Scientist: The target is a glutaredoxin family protein from Actinomycetes, with this sequence: MGNVSATQKTPVVTLMTRAGCPSCATAQTALEAILADYGLTLQVHDVDQLAGDGDPQPRAEYGDRVPVILLDGAEHGYWEVDEDRLRADLHARR
The starting design is a 63-residue minibinder: NRPTREELKVLIKARIQEAFRILQEKSGDSEKEKALQKEKFEKQLEKHVEFAVDQKILELEAA
How does it sit?

Colleague: All the structures and outcomes here are computed predictions, with nothing measured in an assay. Two binder helices lie against the target. Their Ile16, Phe20, Leu23, Phe41, Leu45 and His48 cover the target's Tyr78 and Trp79, while Phe51 rests on the target loop running from Arg18 to Pro22. Salt bridges link the binder's Arg15 and Lys56 to the target's Asp64, its Lys40 to Glu80, and its Glu59 to Arg18 and Arg59.

Scientist: What happens if we swap the binder's Phe20 to Leu, His48 to Met and Gln55 to Lys?

Colleague: That design scores far below the start. Originally, Phe20 touches the target's Tyr78, His48 its Pro22 and Trp79, and Gln55 its Arg18. The variant has no reliable placement on the target, so we cannot read its contacts or blame any one swap.

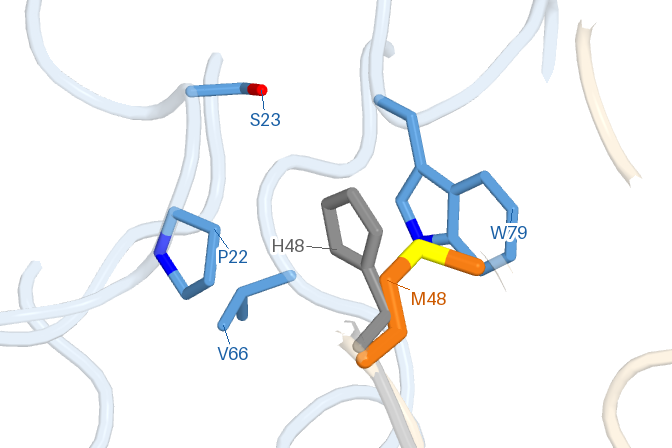
His48 to Met, overlaid on the earlier pose near target Pro22 and Trp79, with the old side chain gray, the new one orange and target residues blue. In every panel, a dashed line is a polar contact in that particular model; the text follows the consensus of the predictions, so the two can differ.

Scientist: And His48 to Ile on its own?

Colleague: It is predicted to destabilize the complex greatly, and again the binder's position is uncertain. Histidine, on the second helix, offers a flat, polar ring to the target's Pro22 and Trp79. Branched isoleucine may fit poorly there, and its side chain cannot hydrogen bond. We keep the starting design.

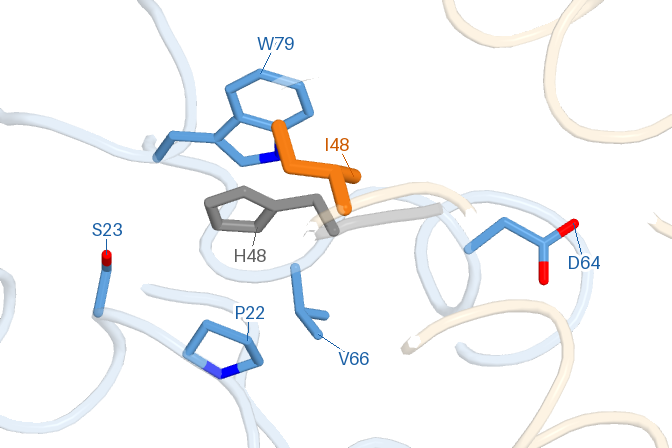
His48 to Ile, overlaid on the earlier pose near target Pro22, Ser23 and Trp79.

Scientist: Further along that helix, what about Ala52 to His, Gln55 to Asp and Glu59 to Tyr?

Colleague: This design scores below the start. Where Ala52 meets only the target's Asp64, histidine also reaches Arg65 and hydrogen bonds to the backbone of Val66. Asp55 forms a salt bridge with the target's Arg18. But Tyr59 gives up glutamate's bridges to Arg18 and Arg59, and the binder's Lys47 and His48 leave Pro22. The losses may outweigh the gains.

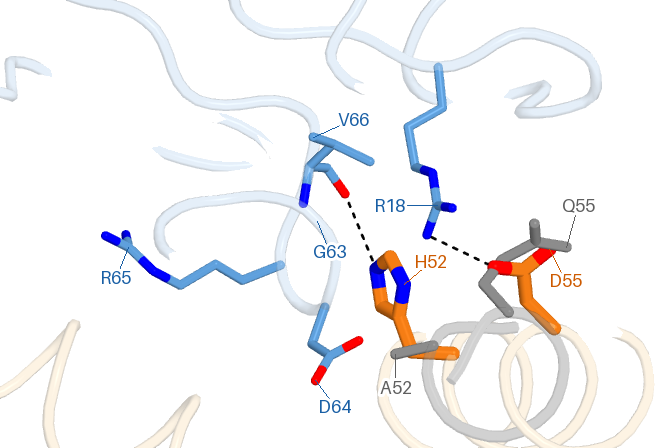
Ala52 to His and Gln55 to Asp, with target Arg18, Asp64, Arg65 and Val66.

Scientist: Suppose we change Arg15 to Asn, Gln44 to Asn and Gln55 to Leu.

Colleague: The result is about level with the start, which we retain. The shorter asparagines lose the salt bridge from position 15 to the target's Asp64 and the hydrogen bond from position 44 to Glu80. Leu55 still leans on Arg18. Those polar links may be dispensable, or a new bridge from the binder's Asp29 to the target's Arg85 may compensate.

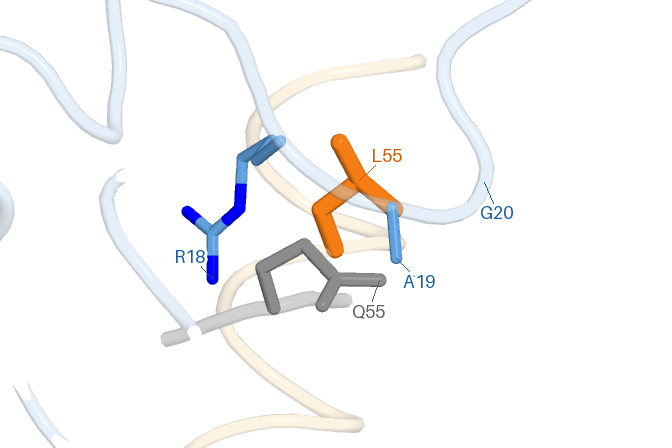
Gln55 to Leu, beside target Arg18, Ala19 and Gly20.

Scientist: What does Lys56 to Arg do?

Colleague: It is predicted to stabilize the complex, making this the best design so far. Both side chains reach from the second helix to form a salt bridge with the target's Asp64. Arginine's broad guanidinium group may pair better with that carboxylate. The contacts alone don't show why it helps, especially as the binder's Phe20 leaves Tyr78 and its Lys47 and His48 leave Pro22.

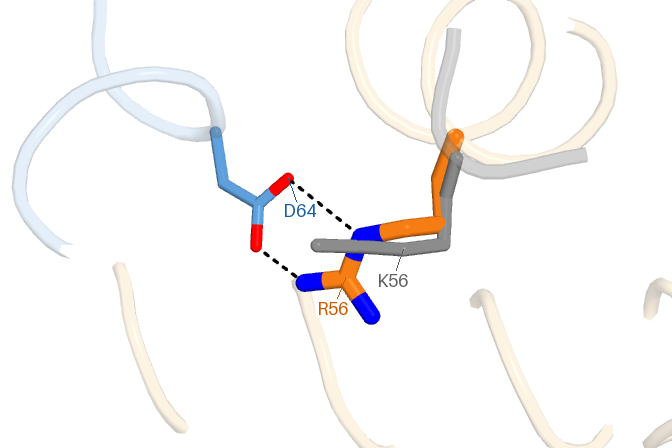
Lys56 to Arg, with target Asp64.

Scientist: With Arg56 carried forward, how does Gln37 to Leu fare?

Colleague: It scores below the best design so far. Gln37, on the second helix, only grazes the target's Arg85, and leucine finds no lasting partner. A hydrophobic side chain may be left exposed there, though so faint a contact explains little.

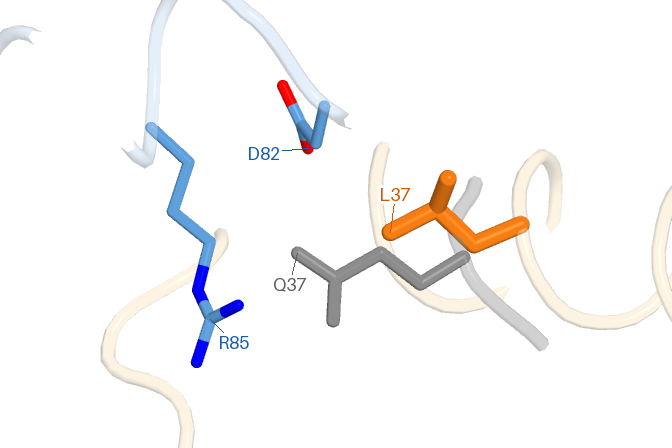
Gln37 to Leu, near target Asp82 and Arg85.

Scientist: Take Arg2 to Leu, Ala19 to Lys and Gln55 to Met together.

Colleague: Together they are predicted to destabilize the complex, so none is kept. Position 2, in a binder loop, makes no consistent target contact either way. Met55 lies against the target's Arg18, as glutamine does. On the first helix, Lys19 keeps alanine's contact with the target's Arg65 and adds a salt bridge to Glu61, but puts its positive charge beside that arginine. We cannot tell which swap is costly.

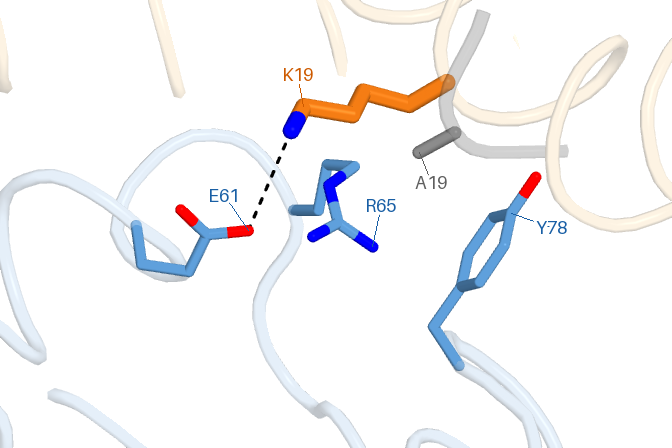
Ala19 to Lys, with target Glu61, Arg65 and Tyr78.

Scientist: How about Phe20 to Leu, Lys40 to Arg and Lys47 to Ile?

Colleague: That design scores above the best design so far and replaces it. Phe20 and Lys47 have no stable target contacts going in. Now Leu20 makes a backbone hydrogen bond with the target's Tyr78, and Ile47 sits against Pro22, whose nonpolar ring suits a hydrophobic neighbour. Arg40 preserves the salt bridge to Glu80, and the binder's Ile16 gains contact with Arg65 and Tyr78. The first helix may be seating better, but the credit belongs to the set.

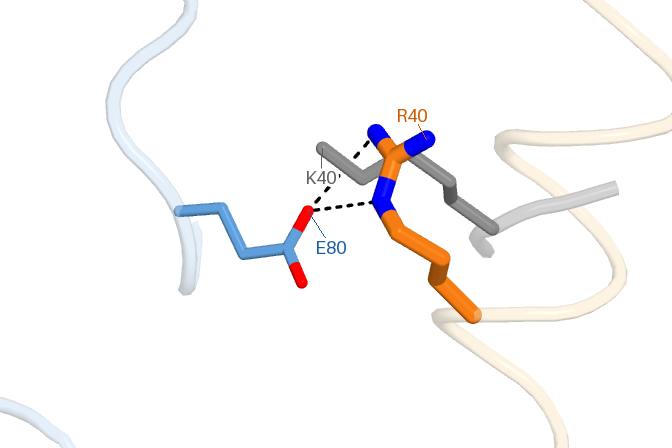
Lys40 to Arg, with target Glu80.

Scientist: On that background, what about Ala19 to Lys alone?

Colleague: The predicted stability is essentially unchanged, and alanine stays. Ala19 touches the target's Arg65 and Tyr78, whereas lysine again pairs with Glu61 while lying close to Arg65. Attraction and repulsion may roughly cancel.

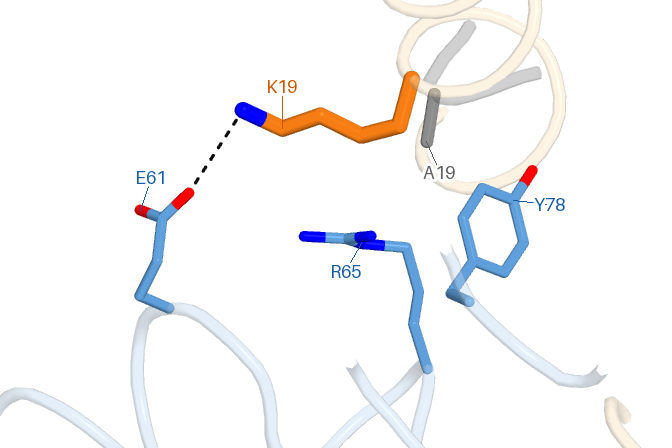
Ala19 to Lys, among target Glu61, Arg65 and Tyr78.

Scientist: What if we swap Phe41 to Asn, Arg56 to Ala and Glu59 to Asp?

Colleague: That is predicted to destabilize the complex severely. Asn41 trades phenylalanine's packing against the target's Tyr78 and Trp79 for a hydrogen bond to Tyr78. Ala56 loses the salt bridge to Asp64, and the shorter Asp59 only brushes Arg18 and Arg59, which glutamate bridges. Weakening the nonpolar centre and the charged edge at once probably explains the drop.

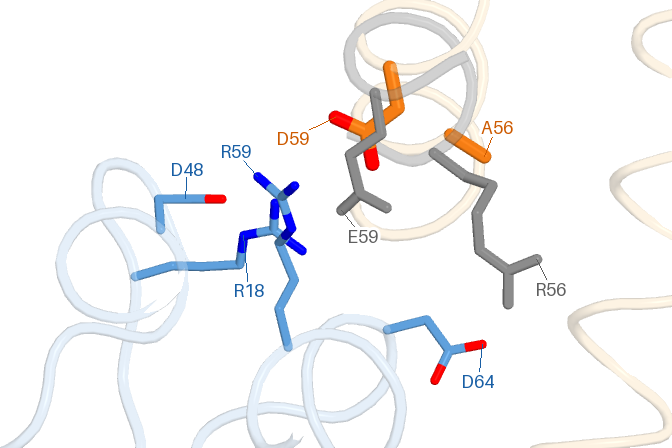
Glu59 to Asp and Arg56 to Ala, with target Arg18, Asp48, Arg59 and Asp64.

Scientist: And just Glu59 to Gln?

Colleague: It scores about the same as the best design so far, so glutamate remains. Glutamine loses the salt bridges but hydrogen bonds to the target's Arg18 and still lies against Arg59. It also removes a negative charge near the target's Asp48, which may offset the loss.

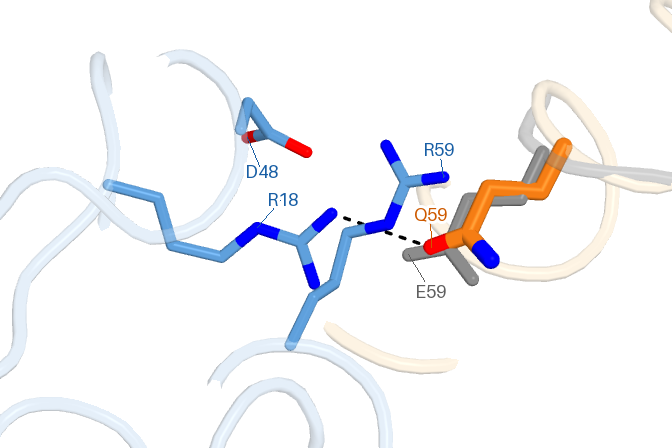
Glu59 to Gln, with target Arg18, Asp48 and Arg59.

Scientist: What comes of Gln55 to Asp by itself?

Colleague: This design falls below the best design so far. Aspartate adds a salt bridge to glutamine's contact with the target's Arg18. Meanwhile, the binder's Ile47 and His48 come off Pro22, and His48 loses a hydrogen bond to Ser23. Pro22 contacts also vanish in the earlier Asp55 design, so the short acid may shift the helix, although they come and go in other designs too.

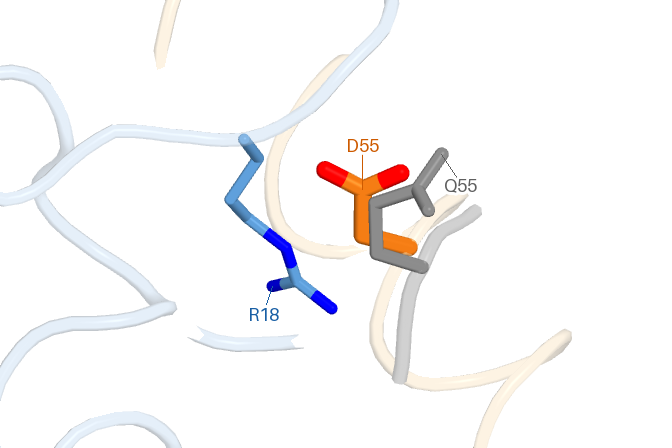
Gln55 to Asp, beside target Arg18.

Scientist: How does Glu59 to Trp compare?

Colleague: The swap is predicted to destabilize the complex. Tryptophan rests against the target's Arg59, but forms neither salt bridge and no longer engages Arg18. Since glutamine is tolerated, this position seems to need a polar link to Arg18 more than it needs a charge.

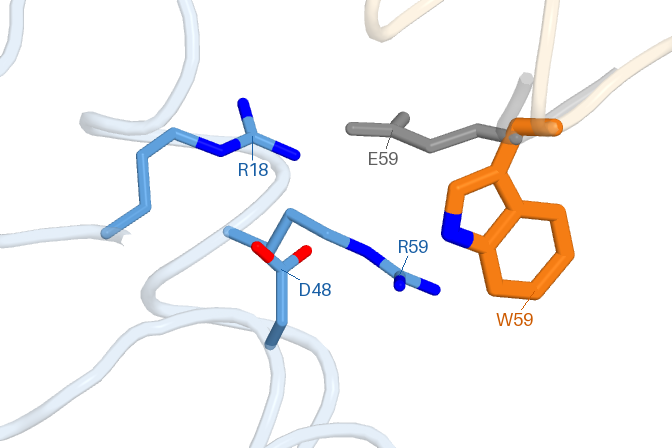
Glu59 to Trp, with target Arg18, Asp48 and Arg59.

Scientist: Suppose we put the lysines back, with Arg40 to Lys, Ile47 to Lys and Arg56 to Lys.

Colleague: That scores below the best design so far. The lysines still meet the target's Glu80, Pro22 and Asp64, respectively, although the binder's His48 loses its hydrogen bond to Ser23. With the partners unchanged, the difference may lie in how well each side chain fits. It agrees with the earlier gain from Arg56, but says nothing separately about positions 40 and 47.

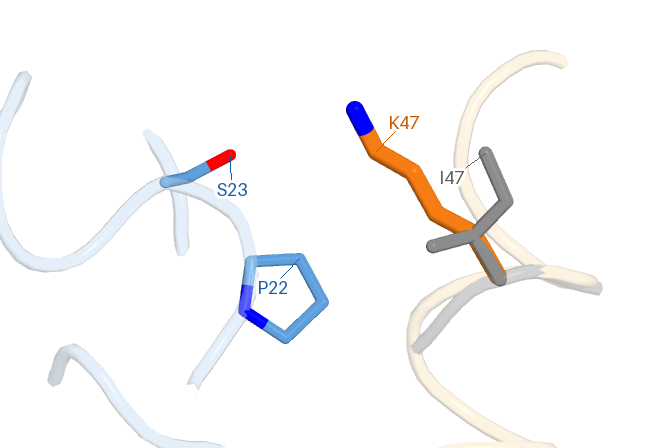
Ile47 to Lys, beside target Pro22 and Ser23.

Scientist: What about Phe41 to Leu?

Colleague: Leucine is predicted to stabilize the complex, giving a new best design so far. From the second helix it keeps phenylalanine's contacts with the target's Tyr78 and Trp79 and also touches Glu80. On the first helix, Leu20 now packs against Tyr78, though their backbone hydrogen bond goes, and Leu23 reaches the target's Glu75. A smaller side chain that is still hydrophobic may let both helices settle around the target's rings.

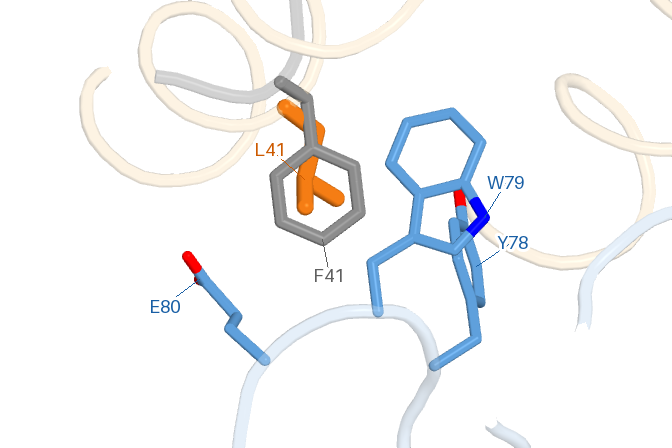
Phe41 to Leu, with target Tyr78, Trp79 and Glu80.

Scientist: Keeping Leu41, what happens with Phe51 to His, Ala52 to Ser and Gln55 to Met?

Colleague: The design scores about even with the best design so far, and the swaps are not carried forward. His51 gives up phenylalanine's hold on the target's Arg18, Gly20, Cys21 and Pro22. However, Met55 extends beyond Arg18 to Cys21 and Val66, and Ser52 adds a hydrogen bond to the backbone of Asp64. These may make up for what position 51 loses.

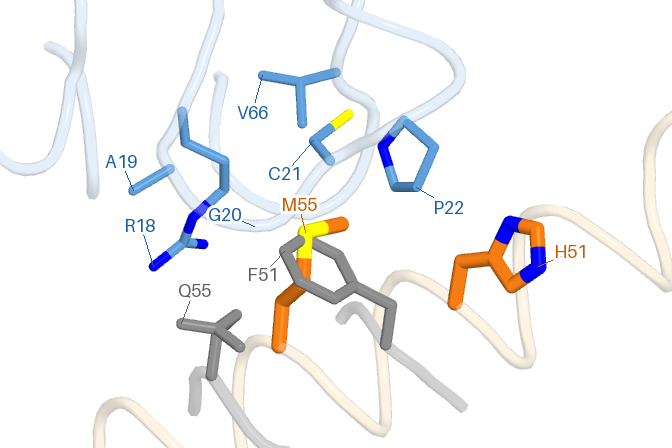
Phe51 to His and Gln55 to Met, with target Arg18, Cys21, Pro22 and Val66.

Scientist: Which design is best overall?

Colleague: The one combining Phe20 to Leu, Lys40 to Arg, Phe41 to Leu, Lys47 to Ile and Lys56 to Arg. It scores far above the start, and its interface is predicted with confidence. Its sequence is: NRPTREELKVLIKARIQEALRILQEKSGDSEKEKALQKERLEKQLEIHVEFAVDQRILELEAA

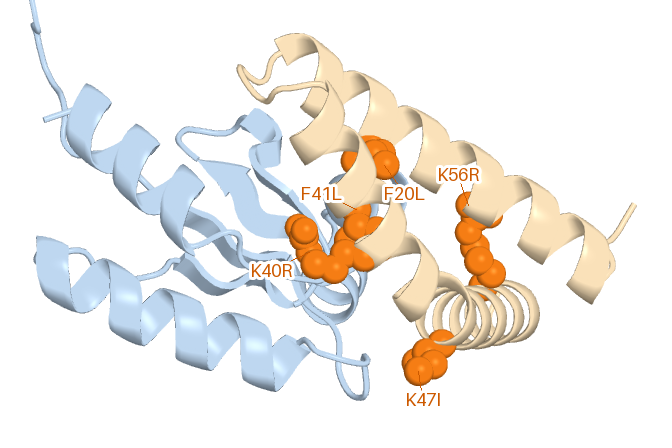
The final complex, with the target pale blue, the binder pale orange and the side chains that differ from the start as orange spheres.

Scientist: So what does this target want from a binder?

Colleague: The predictions favor aliphatic side chains around the target's Tyr78 and Trp79, supplied by Ile16, Leu20, Leu23, Leu41 and Leu45, with leucine preferred over phenylalanine at 41. They favor keeping His48 against Pro22 and Trp79. In the best design, Ile47 and Phe51 also cover the Pro22 loop, though Phe51 can be replaced when its neighbours change too.

Around the edge, they favor arginine at binder position 56 for the target's Asp64, and glutamate or glutamine at 59 for Arg18. Arg40 pairs with Glu80, but its benefit appears only as part of a set. The swaps to avoid are isoleucine at 48, leucine at 37, aspartate at 55 and tryptophan at 59. An extra salt bridge is not enough by itself, since neither Lys19 nor Asp55 is predicted to stabilize the complex.